Q: The target is glutaredoxin from Kushneria, a small redox enzyme, though the sequence here may be just one domain of it. The binder is a nanobody of 124 residues. How does the starting design sit?
Target sequence: MQDNMDQVVRTPQEQADVDQQCRNLALYEYESCPFCRRVLHEIERLSLNIELRNTREDPTAREELREGGGRTTVPCLRITQETGGAHWMYESADIAAWLRQQFG
Starting binder sequence: QVQLVESGGGLVQPGGSLRLSCAASGFTSSTYVEGWFRQDPGKEREFVAALRRFLGTAAYADSVKGRFTISRDNAKNTLYLQMNNPKPEDTAVYYCARKPRFVLRTSAEEWDYWGQGTQVTVSS

A model of the two together, with the target as the first chain:
């Protein structure tokens, strides 16, 4: 089957481990944002089950971004830490590089 | 509160066509993959097609590739499955489904939201 897929393939156990790590991640975005789309393509390529928070369709997502990250610009990756709190990473290039380093 | 409702099932002749619809309501997030599965009596649900919203491509099971087309109408929040040239082996209950993460997975157990199903019967 040729479905134009260039997604990373992992063993089931490796993918389960990655999926568990991704539970701490959320990407704040909206669909028409070109910078967001670059990050979204990388997420799909890396096969990352990351929650998406659409800031144009979901007012709760926009408010979470403002209160937590300090501004409503997208894309922004929220990284929830086991010790509590969250790191809010802006800039699509930084987000894509971080994802590749962690999961690539 | 969240609902997926399929419609458009029925009897179809081999070589004809049928379009299934899935209306979604009650969802507040666009964080999802949406797709279609089908099930024969006594078997597990089988992946048919899904829409990869951000890669811009659809994925299809080999058995339907080239014959079925998945699409959506964003204004109506409705997913479609266009079934062209159906075969008797396409007879099944068809389910639409949503997975709350956007990355495509074809195992039914990874999908969280399901419609009630609509019967498609392709006459022999």
């Amino acid at each position: 089957m040729q479905d134009n897929m260039d997604q990373v393939v992992r063993t089931p156990q490796e993918q389960a481990d990655v999926d568990q790590q991704c539970r701490n991640l959320a990407l704040y975005e909206y669909e028409s944002c070109p910078f967001c789309r670059r990050v979204l393509h990388e997420i799909e390529r890396l096969s990352l089950n990351i929650e998406l928070r659409n800031t144009r369709e979901d007012p709760t997502a926009r408010e979470e971004l403002r209160e937590g990250g300090g501004r409503t610009t997208v894309p922004c990756l929220r990284i929830t830490q086991e010790t509590g709190g969250a790191h809010w990473m802006y800039e699509s290039a930084d987000i894509a590089a971080w994802l590749r380093q962690q999961f690539g | 509160q969240v609902q997926l409702v399929e419609s458009g099932g029925g009897l179809v002749q081999p070589g004809g066509s049928l379009r299934l619809s899935c209306a979604a309501s009650g969802f507040t997030s666009s964080t999802y993959v949406e797709g279609w599965f089908r099930q024969d009596p006594g078997k597990e649900r089988e992946f048919v097609a899904a829409l990869r919203r951000f890669l811009g491509t659809a994925a299809y099971a080999d058995s339907v590739k080239g014959r079925f087309t998945i699409s959506r109408d964003n204004a109506k929040n409705t997913l479609y499955l266009q079934m062209n040239n159906p075969k008797p082996e396409d007879t099944a209950v068809y389910y639409c489904a949503r997975k709350p993460r956007f990355v495509l997975r074809t195992s039914a157990e990874e999908w969280d939201y399901w419609g009630q199903g609509t019967q498609v019967t392709v006459s022999s």

A: Numbering simply runs along each chain as shown, not by an antibody scheme. No experiment stands behind what follows: the structures and the verdicts on binding are all computed. In the model, the CDR2 and CDR3 loops do most of the work. F102 in CDR3 lies against the target's L40, I43, E44 and L52, and V103 covers I43, E44, S47 and L48. R105 forms a salt bridge with the target's D19, although the binder's own E110 sits near that same acid. In CDR2, F54 rests on E31 and L40, and L55 on H41 and E44.

Q: Trial 1 combines three mutations: R to D at position 52, L to T at position 55 and F to L at position 102. R52 touches the target's M5; L55 and F102 make the contacts you describe. Is complex formation predicted to be favoured or disfavoured?

A: Disfavoured, by prediction, so the starting design remains the parent. The model finds no placement it trusts for the new side chains. Perhaps T and L offer too little hydrophobic surface where L and F were, but the three changes can't be separated.

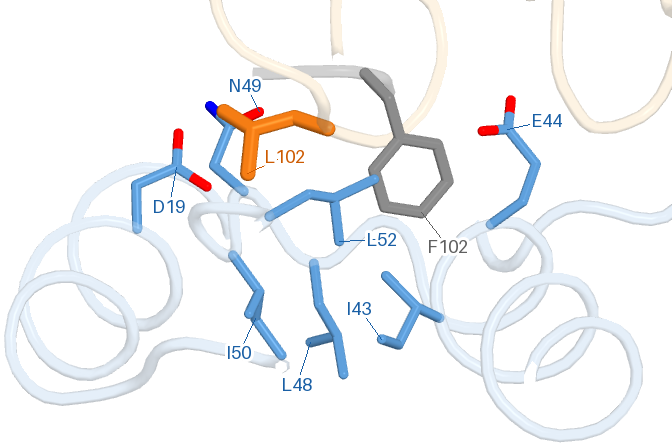
F102L, with the old side chain gray, the new one orange and target residues such as I43, E44 and L52 blue; the variant is laid onto the earlier design's pose. These views use one predicted model apiece and draw its polar contacts as dashes; only those that persist from model to model count as bonds in the text.

Q: Trial 2 is R to Y at position 105, in CDR3. R105 holds a salt bridge with D19, packs on Q15, and hydrogen-bonds to S47 through both its side chain and its backbone. True or false: this mutation makes the binder a weaker predicted binder?

A: False; it is predicted to be a far stronger one, and Y105 is carried into the parent. Y105 only grazes Q15, D19 and N49, while the whole pose shifts. R52 now hydrogen-bonds to Q7, and the backbones of R53 and F54 both bond to E44. Contacts with E57, M5 and M1 disappear. The contacts at 105 itself don't explain the gain; the shift in pose may matter more.

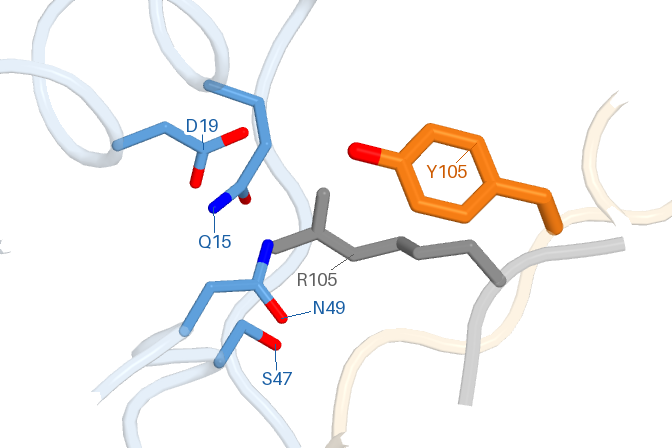
R105Y beside the target's Q15, D19, S47 and N49.

Q: I should correct one detail: the backbone bond at S47 is on the target's side, and R105 reaches it with its side chain. Trial 3 is R to H at position 52, in CDR2, where R52 hydrogen-bonds to Q7. How does the variant fare in prediction against the parent?

A: Much worse, so the parent stays. H52 turns up against E44 and the bond to Q7 is gone. The pose shifts again, and F102 gains a backbone hydrogen bond to N49. A likely reason is that H is shorter than R and carries less positive charge.

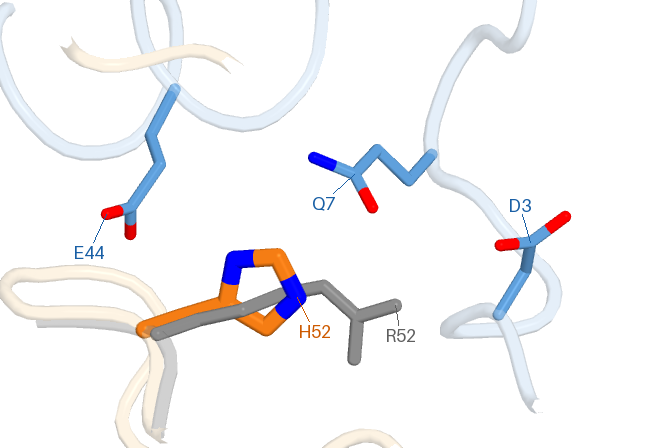
R52H near the target's D3, Q7 and E44.

Q: Trial 4 pairs F to W at position 54 with F to L at position 102. F54 packs on E31, L40 and E44, and its backbone bonds to E44. F102 covers L40, I43, E44 and L52, with a backbone bond to Q7. If I'm deciding whether to order this variant, is it predicted to bind better or worse?

A: Far worse, by prediction; the parent is unchanged. Neither new side chain gets a reliable position. W is bulkier than F and L lacks the aromatic ring, so the fit may suffer at either site, but the pair doesn't say which.

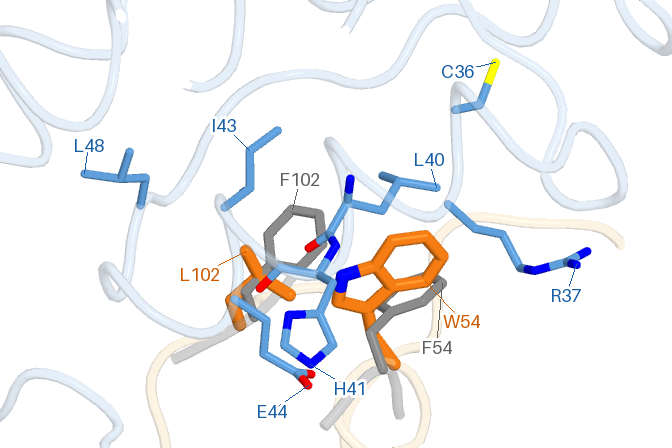
F54W and F102L, laid onto the earlier design's pose, with the target's L40, I43 and E44 among the residues drawn.

Q: Trial 5 makes two mutations in CDR3: R to K at position 101 and V to Q at position 103. R101 only brushes N49, while V103 lies against Q15, S47 and N49. Good or bad for predicted binding?

A: Good: predicted binding improves, and both mutations join the parent. K101 now packs on N49, and Q103 lightly touches Q15 and N49. The pose moves, bringing Y32 against I43 and E44 and S30 against L52, while F102 leaves L40, I43 and E44. Polar Q may suit these polar neighbours better than V, though the two changes came together.

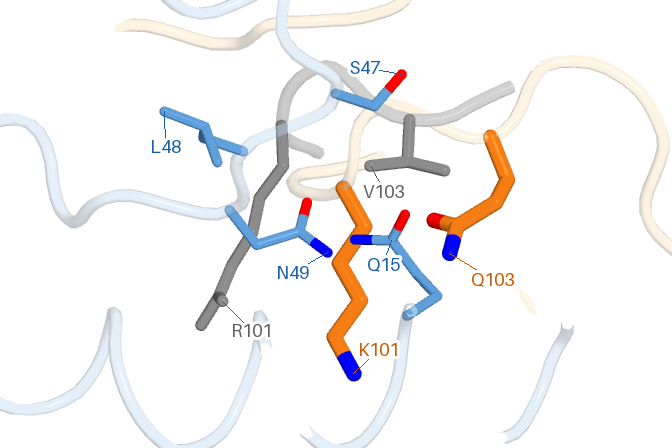
R101K and V103Q beside the target's Q15, S47, L48 and N49.

Q: Trial 6 changes R to N at position 52 and L to S at position 55. R52 bonds to Q7 and packs on E44. L55 packs on Q7, H41, E44 and R45, with a backbone bond to E44. Is complex formation predicted to be favoured or disfavoured?

A: Strongly disfavoured in the prediction, and the parent stands. The model can't place either new residue with confidence. N lacks R's charge and S lacks L's hydrophobic bulk, so either loss could contribute.

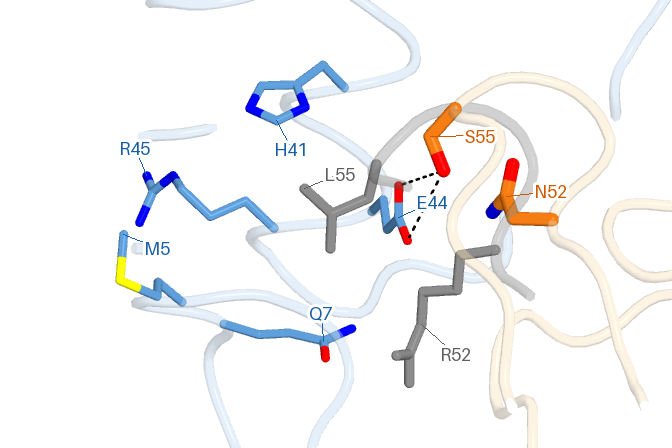
R52N and L55S near the target's M5, Q7, H41, E44 and R45.

Q: Trial 7 has R to Y at position 52, R to L at position 53 and F to Y at position 102. R52 has the contacts just given, and R53 makes a salt bridge with E31. F102 now packs on Q15, S47 and N49, with a backbone bond to N49. True or false: the variant is a weaker predicted binder?

A: True, and by a wide margin, so none of the three is kept. No dependable pose emerges at any of these positions. Two positive charges vanish from a surface that includes E31 and E44, which probably hurts, but the trial can't assign blame.

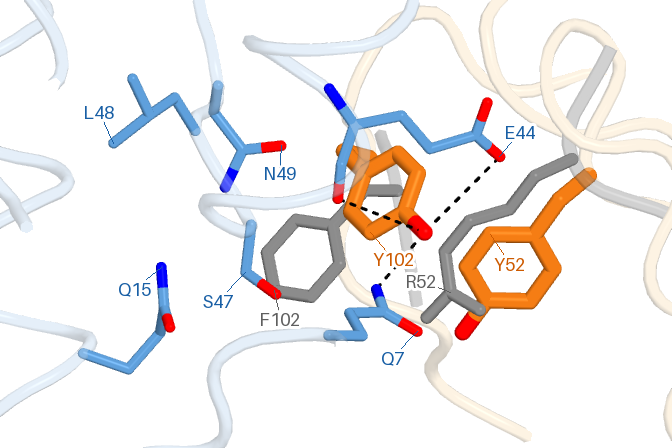
R52Y and F102Y, with the target's Q7, Q15, E44, S47, L48 and N49.

Q: Trial 8 pairs Y to E at position 32, in CDR1, with F to N at position 102. Y32 packs on I43, E44, I50 and L52, and its side chain bonds to the backbone of I50. F102 is as before. How does the variant fare in prediction against the parent?

A: Far worse, and the parent holds. The new residues have no settled place in the model. E32 would put a negative charge near the target's E44, a plausible source of repulsion, though N102 may share the cost.

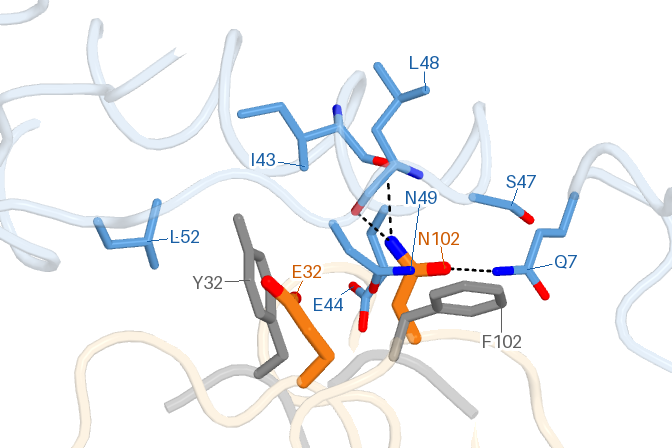
Y32E and F102N near target residues including I43, E44, N49 and L52.

Q: Trial 9 is Y to N at position 32 alone, giving up the same Y32 contacts. Would you expect this variant to bind better or worse than the parent?

A: Much worse, according to the prediction; Y32 stays in the parent. N32 has no trustworthy position. Being small and polar, it probably can't replace an aromatic ring against I43 and L52. Here the drop belongs to position 32 alone.

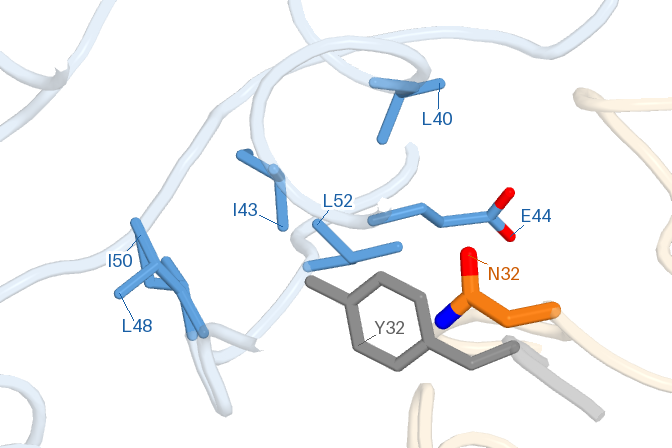
Y32N beside the target's L40, I43, E44, L48, I50 and L52.

Q: Trial 10 is R to N at position 53, the residue paired with E31. Good or bad for predicted binding?

A: Bad, and severely so in the prediction. R53 remains. The model offers no firm position for N53, which is uncharged and so can't form a salt bridge with E31. With nothing else changed, the loss traces to this position.

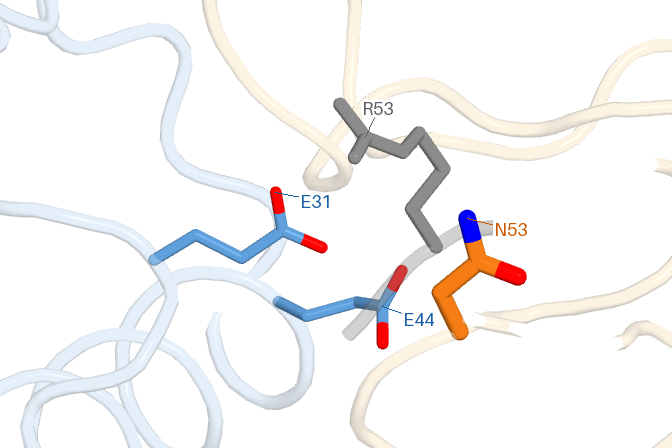
R53N near the target's E31 and E44.

Q: Trial 11 is F to P at position 54. F54 now packs on L40, E44 and L52, and its backbone bonds to E44. Is complex formation predicted to be favoured or disfavoured?

A: Strongly disfavoured, as predicted, and the parent is kept. P54 still touches E31, L40 and L52, and the shifted pose even adds a salt bridge from R52 to E44. T31 gains L52 and L55 gains R37. But Y32 loses I43, E44 and its bond to I50. Loss of the aromatic ring probably outweighs the gains.

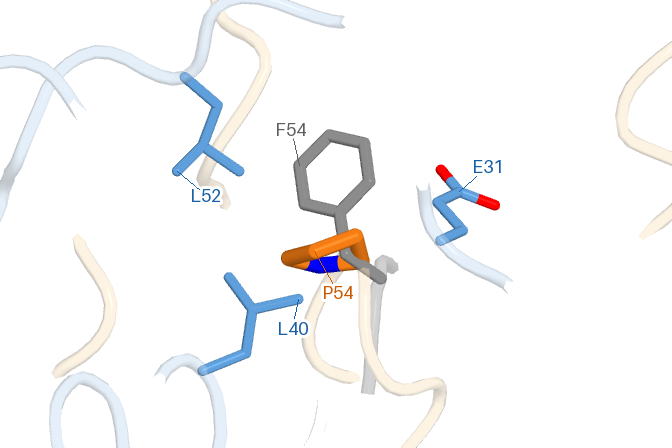
F54P at the target's E31, L40 and L52, with the old binder laid onto the new pose.

Q: Trial 12 combines Y to F at position 32 with L to I at position 55. Y32 packs on I43, E44, I50 and L52 and bonds to the backbone of I50. L55 packs on Q7, H41, E44 and R45, with its backbone bond to E44. True or false: this makes a weaker predicted binder?

A: True: predicted binding drops, and the parent is unchanged. F32 keeps I43, E44 and L52 and adds L40, but loses the bond to I50. I55 keeps everything except Q7. Elsewhere, F54 gains R37 and F102 gains L48, while S30 leaves L52 and F102 loses its backbone bond to N49. The missing hydroxyl on F32 is a likely factor, not a proven one.

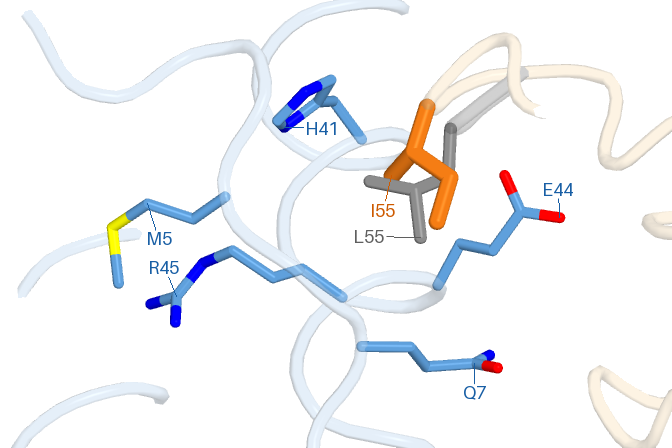
L55I near the target's M5, Q7, H41, E44 and R45.

Q: Trial 13 changes R to Y at position 53 and K to Q at position 101. R53 pairs with E31 and K101 packs on N49. How does the variant fare in prediction?

A: Far worse than the parent, which stays. Neither replacement is placed convincingly. Y53 has no positive charge to meet E31, which fits the drop, although Q101 could add to it.

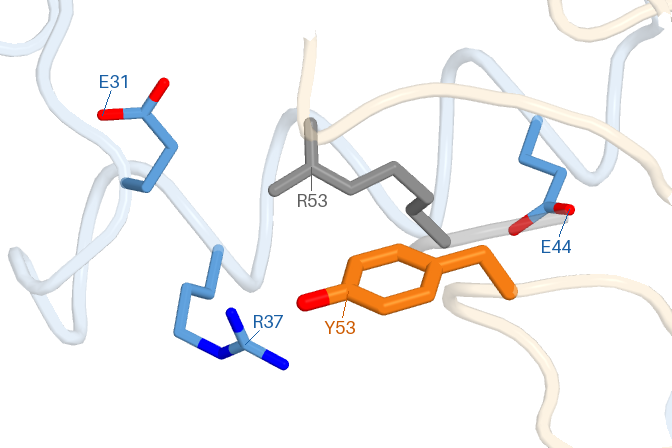
R53Y near the target's E31, R37 and E44.

Q: Trial 14 has V to T at position 33, R to K at position 52 and A to V at position 59. R52 bonds to Q7 and packs on E44; V33 and A59 have no steady contact with the target. Is the variant predicted to bind better or worse?

A: Better, by prediction, and all three mutations enter the parent. K52 forms a salt bridge with D6, bonds to N4 and packs on Q7. V59 reaches D3, while T33 still touches nothing. T57 bonds to D6, L55 packs on it, and T31 bonds to the backbone of I50. In exchange, Y32 loses I43, E44 and I50. The new charge pairing with D6 probably helps, but the trial doesn't isolate it.

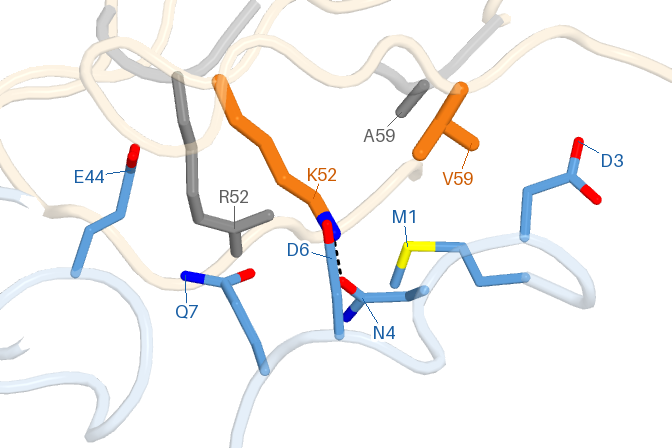
R52K and A59V near the target's M1, D3, N4, D6, Q7 and E44.

Q: Trial 15 has R to K at position 53, F to Y at position 54 and T to Y at position 57. R53 has its salt bridge with E31 and a backbone bond to E44. F54 packs on E31, L40 and L52, also with a backbone bond to E44. T57 bonds to D6 and packs on it. Good or bad for predicted binding?

A: Bad: predicted binding falls, and the parent stays. K53 keeps both of its interactions. Y54 gains a bond to E31 and contact with E44 but leaves L52. Y57 merely skims M5, Q7 and their neighbours. K52 loses its salt bridge with D6, and S30 its bond to E31. The weakened hold on D6 may explain the fall, though three changes are mixed.

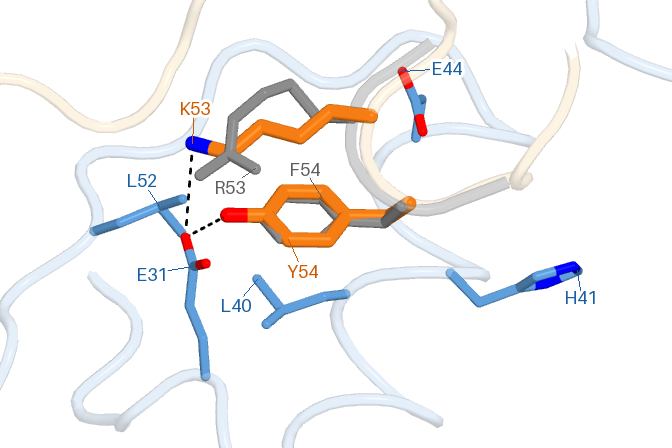
R53K and F54Y beside the target's E31, L40, H41, E44 and L52.

Q: Trial 16 has K to R at position 101, F to L at position 102 and Y to M at position 105. K101 packs on N49. F102 packs on I43 and E44, with backbone bonds to Q7 and N49. Y105 has no steady contact. Is complex formation predicted to be favoured or disfavoured?

A: Disfavoured, in the prediction, so the parent remains. R101 and L102 keep the contacts of the residues they replace, and M105 touches nothing steadily. T31 gains L52 but loses its bond to I50, S30 loses E31, and L55 leaves D6. New backbone bonds run from F54 to H41 and from L104 to Q7. These mixed contacts don't clearly explain the result.

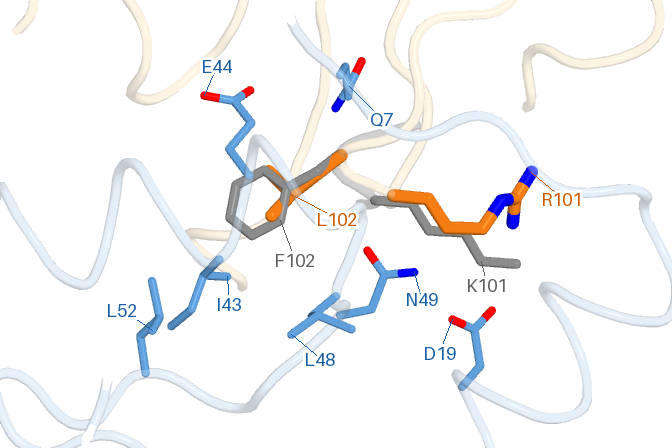
K101R and F102L near target residues including Q7, I43, E44 and N49.

Q: Trial 17 has S to T at position 30, F to E at position 54 and L to Y at position 104. S30 bonds to E31 and packs on L52, F54 is as in trial 15, and L104 just skims N4 and Q7. True or false: this is a weaker predicted binder?

A: True, and much weaker in the prediction; the parent is kept. None of the three has a reliable pose. E54 would bring a negative charge close to the target's E31 and E44, so repulsion is a reasonable suspicion, not an isolated cause.

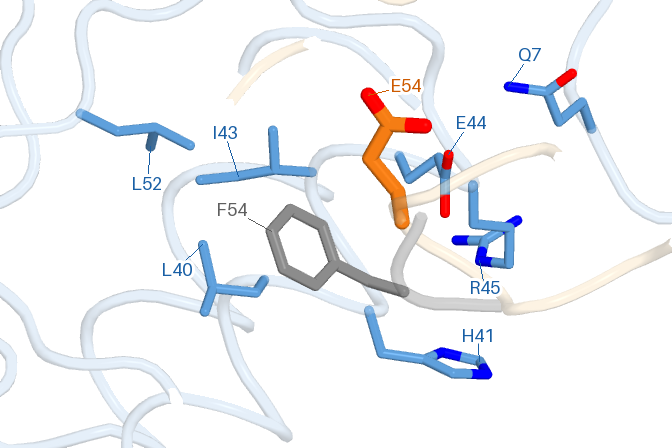
F54E, laid onto the earlier design's pose, with the target's L40, I43, E44 and L52 among the residues drawn.

Q: Trial 18 is K to S at position 52 alone. K52 pairs with D6, bonds to N4 and packs on Q7. How does the variant fare in prediction against the parent?

A: Worse, so K52 stays. S52 makes only slight contact with E44. T57 and L55 both lose D6, while F54 gains a backbone bond to H41. S is short and uncharged, so it can't form the salt bridge with D6, and here no other mutation clouds the reading.

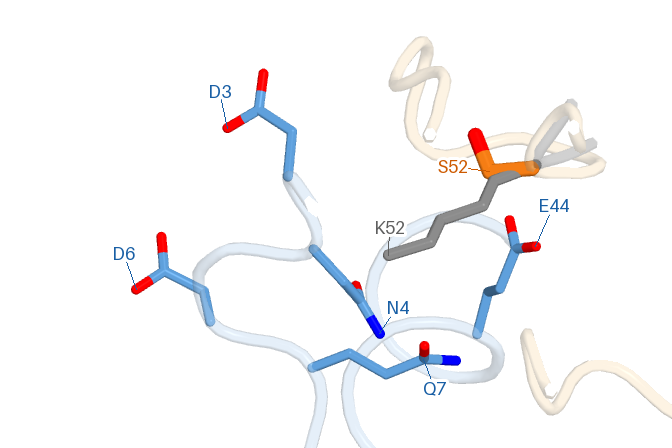
K52S near the target's D3, N4, D6, Q7 and E44.

Q: Which design comes out on top?

A: The parent from trial 14, predicted to bind far better than the start. It carries V33T, R52K, A59V, R101K, V103Q and R105Y.
Final binder sequence: QVQLVESGGGLVQPGGSLRLSCAASGFTSSTYTEGWFRQDPGKEREFVAALKRFLGTAVYADSVKGRFTISRDNAKNTLYLQMNNPKPEDTAVYYCARKPKFQLYTSAEEWDYWGQGTQVTVSS

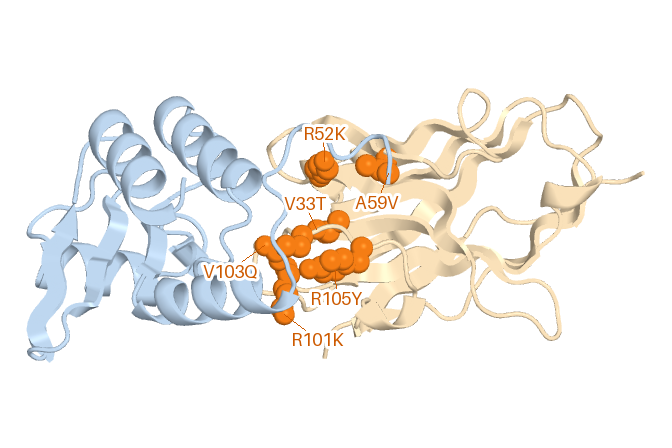
The whole final complex, target pale blue and binder pale orange, with the side chains that differ from the start as orange spheres.

Q: So what does this target want from a binder?

A: The predictions favor a CDR2 that combines positive charge with hydrophobic bulk. Position 52 wants a long, positive side chain: K reaches D6, N4 and Q7, and S alone costs binding. Position 53 also wants positive charge opposite E31. N alone is strongly disfavoured, and K keeps the salt bridge, though it was tried only in a losing combination. Position 54 wants F against L40 and L52; P alone fails badly, while W, Y and E lost in company. L is the safest choice at 55, since T, S and I all lost, but never alone.

In CDR3, keep F at 102: L, Y and N all appear in losing variants, though never by themselves. K101 and Q103 suit the polar stretch around S47 and N49, where Q103 ends up bonding to both, but they arrived together. At 105, Y is strongly preferred to R, for reasons the contacts leave open. In CDR1, Y32 mattered in an earlier pose, yet it has no steady contact in the final one, so its role there is uncertain.

Avoid short or uncharged residues at 52 and 53, and be wary of adding negative charge near E31 and E44.